Side-chain changes in a nanobody directed at 4a-hydroxytetrahydrobiopterin dehydratase

The target was a bacterial 4a-hydroxytetrahydrobiopterin dehydratase.

Target sequence: MVLEAAELEKQLGDLPAWQCQSGRLVRTLTFRNFADALDFVNRVGKLAEEANHHPDILLHNWNQVTLTLWTHDAGGLTLLDVNLAHKIDAVAS

Starting nanobody, numbered sequentially along the chain: EVQLVESGGGLVQPGGSLTLSCAASGSITGIDFMAWYRQAPGKKRELVAGITTGGSTYYADSVKGRFTISRDNAKNSVYLQMNSLRAEDTAVYYCAVLIERPRPFLHWGQGTLVTVSS

Structure prediction before any mutation:
Amino acid sequence: MVLEAAELEKQLGDLPAWQCQSGRLVRTLTFRNFADALDFVNRVGKLAEEANHHPDILLHNWNQVTLTLWTHDAGGLTLLDVNLAHKIDAVAS
Amino acid sequence: EVQLVESGGGLVQPGGSLTLSCAASGSITGIDFMAWYRQAPGKKRELVAGITTGGSTYYADSVKGRFTISRDNAKNSVYLQMNSLRAEDTAVYYCAVLIERPRPFLHWGQGTLVTVSS
Repeated sequence: MVLEAAELEKQLGDLPAWQCQSGRLVRTLTFRNFADALDFVNRVGKLAEEANHHPDILLHNWNQVTLTLWTHDAGGLTLLDVNLAHKIDAVAS
Repeated sequence: EVQLVESGGGLVQPGGSLTLSCAASGSITGIDFMAWYRQAPGKKRELVAGITTGGSTYYADSVKGRFTISRDNAKNSVYLQMNSLRAEDTAVYYCAVLIERPRPFLHWGQGTLVTVSS
């Protein structure tokens, strides 16, 4: 179910690399080069397929990846978005 | 409420092998992602290997082909088989688990030291 504002603030405290923008979790990562950015995109894709929950993935400016998470069927942010954000952070290092 | 117990660290010669183990206990209401990280002196903590509930694995490029992660979901345990160890693998290794409920939270162990030296 869609997270209420107080719960979302708690969850964002544990996700310092992510920002809440218009009901979406957004993170932009910068990589050394295009190949590393693309490899990261593929890692995120693998996580998303397994979770059956897919972020918007934008590879841009040759070495940057912007990820946007939300739960379309719920019309907002859910624990599915938070869970996937944690896994993305784990593989981003 | 959740406790992680790491074991298997120690001193080993280059080219040797070690198996790290981590068991999660306490008030566990769903484990999703399990992982091993390491931190060498003066360096940032980095992912070594991760494994999802579904069995998908992720490895740092520096350990691919040498390390294998596995998990036993019945025992809430994760393992790291480390082969062909090198001096640069020397670090404190940390177990990490993502607890799903009541809300997602990443738990960390206290770490186990691996030293690869002649």

All structures and binding effects described here were predicted by computation, and none was measured.

1. As a result of Tyr59→Arg and Arg103→Ser, predicted affinity fell far below that of the starting design, which remained the reference (the best design so far). The backbone of binder Tyr59 in CDR2 had hydrogen-bonded to target Arg43, while Arg103 in CDR3 had rested against target Lys10. The candidate could not be placed reliably on the target, and the effects of the two changes could not be separated.

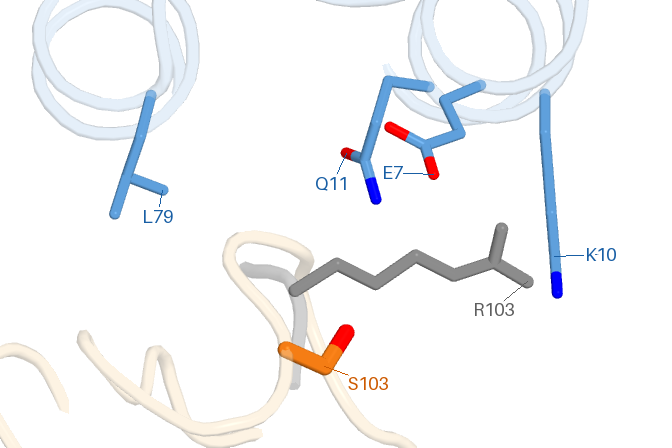
Arg103→Ser, with the old side chain in gray, the new one in orange, and target Glu7, Lys10, Gln11 and Leu79 in blue. Here and below, any dashes link polar atoms that lie close in one sampled model; the text follows the consensus of the predictions, so the two can differ.

2. The next candidate carried Phe33→Tyr in CDR1. Relative to the reference, its predicted affinity was greatly lowered. The phenylalanine had lain against target Lys87 and Ala90, whereas tyrosine gave no dependable binding geometry. The added hydroxyl may have lacked either room or a polar partner at this site.

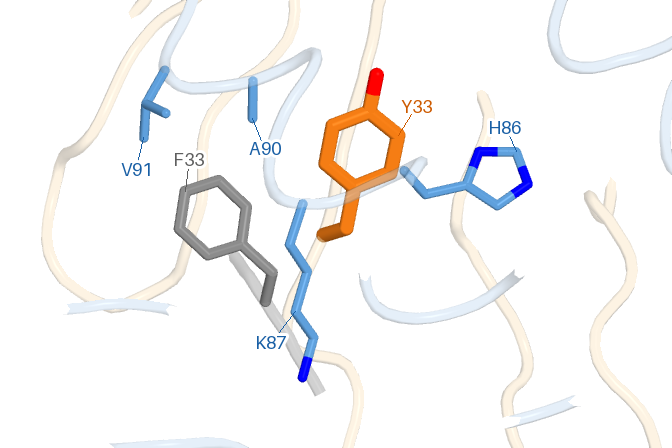
Phe33→Tyr with target His86, Lys87, Ala90 and Val91.

3. Predicted affinity after Pro102→Asn in CDR3 stood above that of the reference, and this candidate replaced it. Proline had only grazed target Leu79, whereas the asparagine backbone hydrogen-bonded to target Gln11. Binder Glu100 gained contact with target Asn83 as Pro104 lost it. Binder Phe33 and Tyr37 also gave up some packing, and Asp61 came near the like-charged target Asp36. Replacing proline frees a backbone amide and relaxes the chain, which may have let the loop settle more favorably.

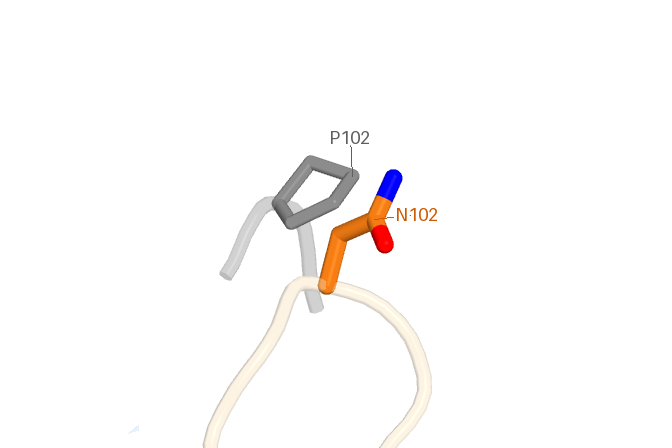
Pro102→Asn, with no target residue near enough to be drawn.

4. Leu98→Phe in CDR3 was, by prediction, a probable and large impairment of binding. Leucine had fitted against target His86 and Lys87, and no convincing complex emerged with phenylalanine. Both side chains are hydrophobic, so the size or shape of the rigid ring was the likelier difficulty.

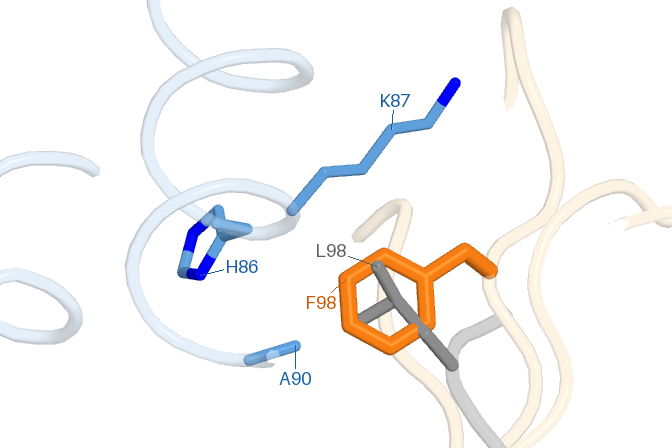
Leu98→Phe with target His86, Lys87 and Ala90.

5. As a result of Arg103→Thr, computed affinity decreased sharply. In the reference that now carried Asn102, Arg103 touched target Lys10 and formed a salt bridge with target Asp14. A short, neutral threonine cannot form that bridge, which may explain why the candidate had no well-defined placement.

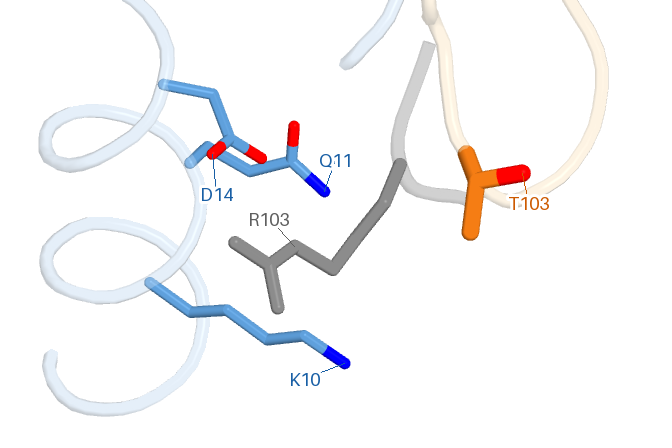
Arg103→Thr with target Lys10, Gln11 and Asp14.

6. Another candidate carried Thr52→Val in CDR2. Relative to the reference, its modelled affinity was much lowered. Threonine had both touched and hydrogen-bonded to target Glu50, and with valine the binding mode became uncertain. Valine keeps the branched shape but replaces the hydroxyl with a methyl, so it probably surrendered the bond without reaching any compensating contact.

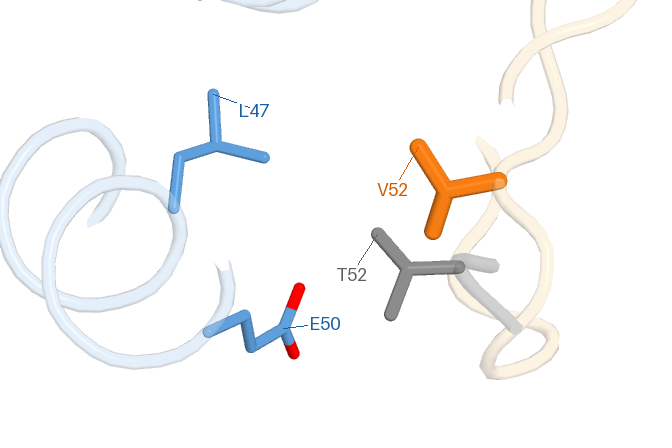
Thr52→Val with target Leu47 and Glu50.

7. Predicted affinity after Arg103→Lys and Phe105→Ser, both in CDR3, stood far below that of the reference. Arg103 had engaged target Lys10 and Asp14, while Phe105 had only brushed target His86. No reliable complex was obtained. Keeping a positive charge at position 103 was therefore insufficient in this pairing, although either change could have caused the loss.

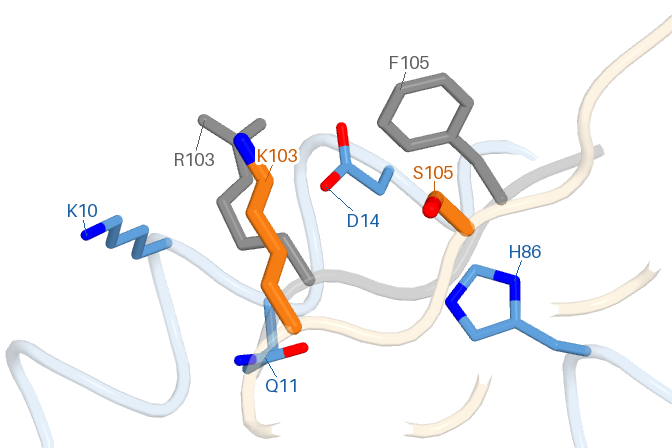
Arg103→Lys and Phe105→Ser with target Lys10, Gln11, Asp14 and His86.

8. For Asp32→Asn in CDR1, the prediction was a probable severe impairment. The aspartate had sat against target Lys87 in a salt bridge, and the asparagine candidate found no trustworthy position on the target. Because the two side chains are nearly equal in size, the result suggested that the negative charge mattered.

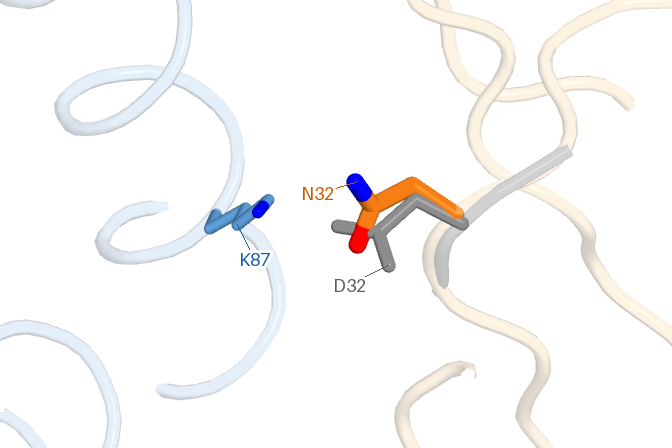
Asp32→Asn, laid onto the earlier design's pose, with target Lys87.

9. As a result of Arg103→Gly, predicted affinity dropped steeply, and the bound arrangement was left unresolved. Glycine has no side chain to meet target Lys10 or pair with target Asp14, and it may also have loosened CDR3. Like the threonine result, this pointed to a need for the reach and charge of arginine.

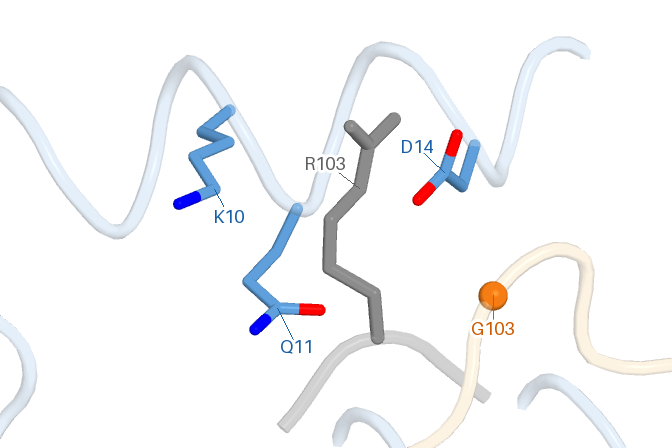
Arg103→Gly, laid onto the earlier design's pose, with target Lys10, Gln11 and Asp14.

10. Thr52→Asn and Leu98→Glu were considered together. Relative to the reference, expected affinity was greatly lowered, and no credible complex was modelled. Thr52 had bonded to target Glu50, and Leu98 had lain against target His86 and Lys87. Glutamate might seem suited to a neighboring lysine, but burying a charge in place of leucine can be costly. Neither change was tested alone, so the cause remained open.

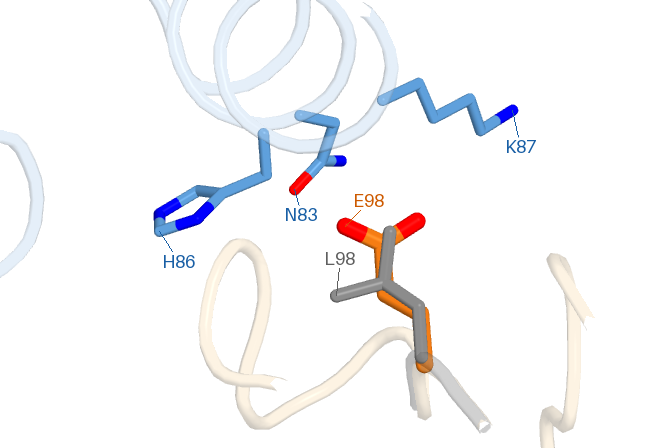
Leu98→Glu, laid onto the earlier design's pose, with target Asn83, His86 and Lys87.

11. Computed affinity after Tyr58→Phe in CDR2 stood above that of the reference, and the change was carried forward alongside Asn102. The ring kept its contacts with target Arg43, Lys46, Leu47 and Val91, but the hydrogen bond to the backbone of target Leu47 disappeared. This patch, made of two aliphatic residues and the carbon stems of two basic ones, apparently suited a wholly nonpolar ring. The bond may not have repaid the cost of stripping water from the hydroxyl.

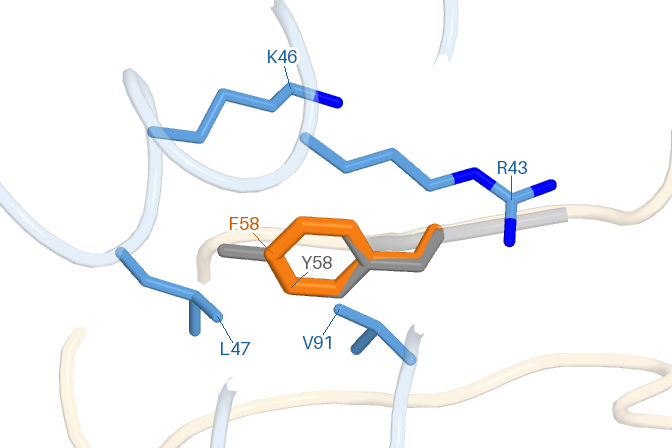
Tyr58→Phe with target Arg43, Lys46, Leu47 and Val91.

12. Thr52→Asp was computed to be a probable impairment, and a large one. Where threonine had hydrogen-bonded to target Glu50, aspartate would bring one carboxylate up to another. Repulsion was a plausible cause, although the candidate's placement was too uncertain to show it.

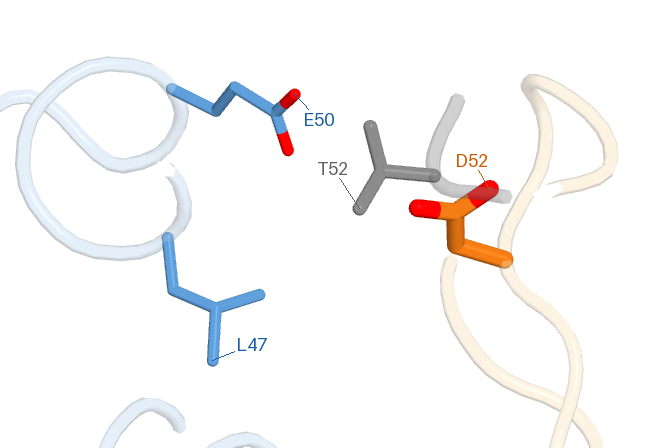
Thr52→Asp with target Leu47 and Glu50.

13. As a result of Pro104→Leu in CDR3, predicted affinity decreased greatly. Proline had nestled against target Val82 and His86, with a hydrogen bond from its backbone to the histidine. Leucine still touched His86 but lost both the bond and the Val82 contact. The proline ring probably held the loop in a shape that supported these interactions.

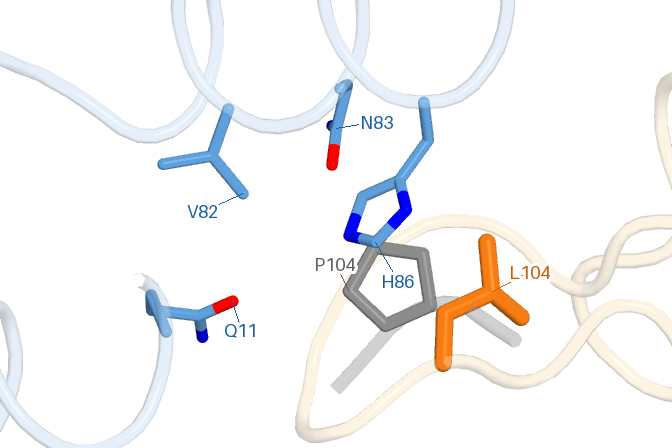
Pro104→Leu with target Gln11, Val82, Asn83 and His86.

14. The next candidate combined Thr52→Leu and Phe105→Arg. Its predicted affinity was raised relative to the reference, which it replaced. Leu52 lost the hydrogen bond to target Glu50 but stayed against that residue and also reached target Leu47. Binder Ser56 meanwhile gained packing and a backbone hydrogen bond with Glu50. Phe105 had lain against target Asp14 in the outgoing reference, whereas Arg105 made no lasting contact. Leucine's longer reach may have supplied the compensation that valine lacked, but neither change could be credited alone.

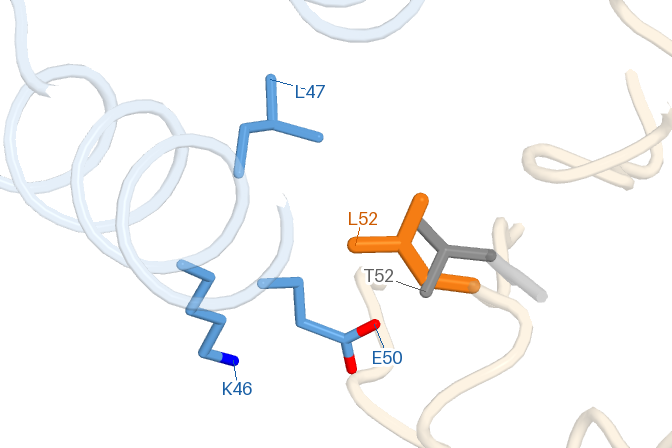
Thr52→Leu with target Lys46, Leu47 and Glu50.

15. Modelled affinity after Phe58→Tyr stood far below that of the reference. Phenylalanine had been seated among target Arg43, Lys46, Leu47 and Val91, and restoring the hydroxyl left no dependable complex. The direction agreed with candidate 11, although the contacts did not explain why tyrosine was tolerated less well than in the earlier designs.

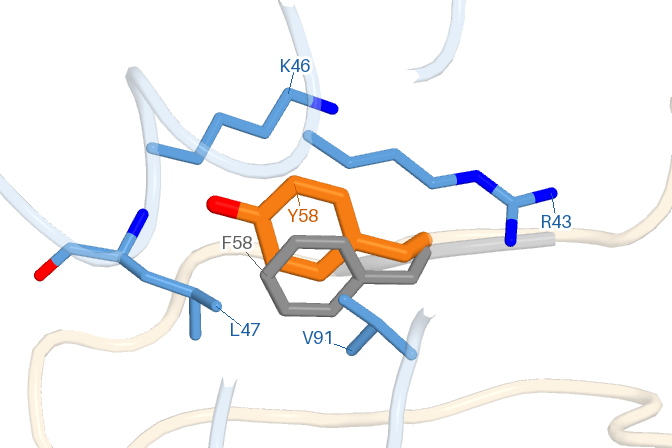
Phe58→Tyr, laid onto the earlier design's pose, with target Arg43, Lys46, Leu47 and Val91.

16. For Phe33→Met with Phe58→Ala, the prediction was a probable major impairment, with no settled binding mode. Phe33 had covered target Ala90 and Val91, and Phe58 had met Val91 together with target Arg43, Lys46 and Leu47. Exchanging both rings for a flexible chain and a methyl group presumably removed much of this nonpolar packing, though the share of each was unknown.

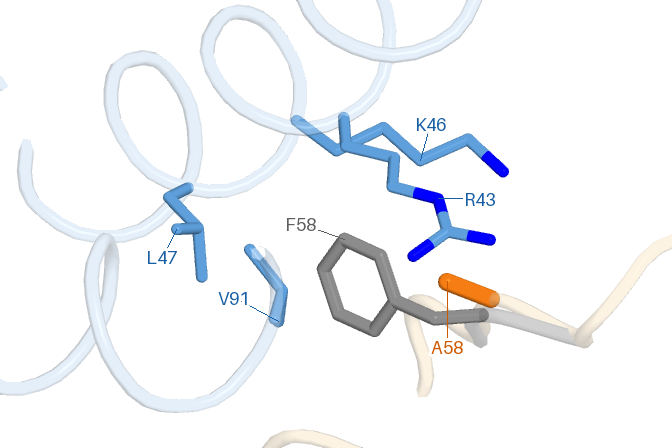
Phe58→Ala, laid onto the earlier design's pose, with target Arg43, Lys46, Leu47 and Val91.

The best design overall was candidate 14, which differed from the start by Thr52→Leu, Tyr58→Phe, Pro102→Asn and Phe105→Arg. Its predicted binding ranked far above that of the starting nanobody, and its interface was modelled with confidence.

Final sequence: EVQLVESGGGLVQPGGSLTLSCAASGSITGIDFMAWYRQAPGKKRELVAGILTGGSTFYADSVKGRFTISRDNAKNSVYLQMNSLRAEDTAVYYCAVLIERNRPRLHWGQGTLVTVSS

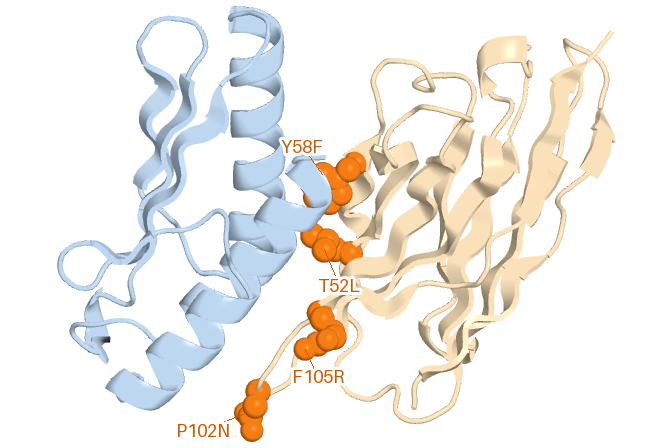
The whole final complex, with the target in pale blue, the binder in pale orange and the side chains that differ from the start as orange spheres.

Taken together, the predictions favored a binder with closely fitted nonpolar side chains supported by salt bridges. Plain aromatic rings were preferred at binder position 33, against target Ala90 and Val91, and at position 58, against target Arg43, Lys46, Leu47 and Val91. Leucine suited position 98, beside target His86 and Lys87. It was also favored at position 52, beside target Leu47 and Glu50, although it was tested only with Arg105.

The favored polar contacts paired binder Asp32 and Glu100 with target Lys87, and binder Arg103 with target Asp14, while the CDR2 backbone hydrogen-bonded to target Arg43, Lys46 and Glu50. In CDR3, asparagine was preferred to proline at position 102, where the backbone met target Gln11, but proline was preferred to leucine at position 104, against target Val82 and His86.

The predictions argued against adding a hydroxyl to the binder's rings at positions 33 and 58, placing phenylalanine at 98, neutralizing Asp32, or shortening Arg103 to a neutral residue. At position 52 they disfavored both aspartate, which would face the target's own negative charge, and valine, which removes a hydrogen-bonding group without adding reach.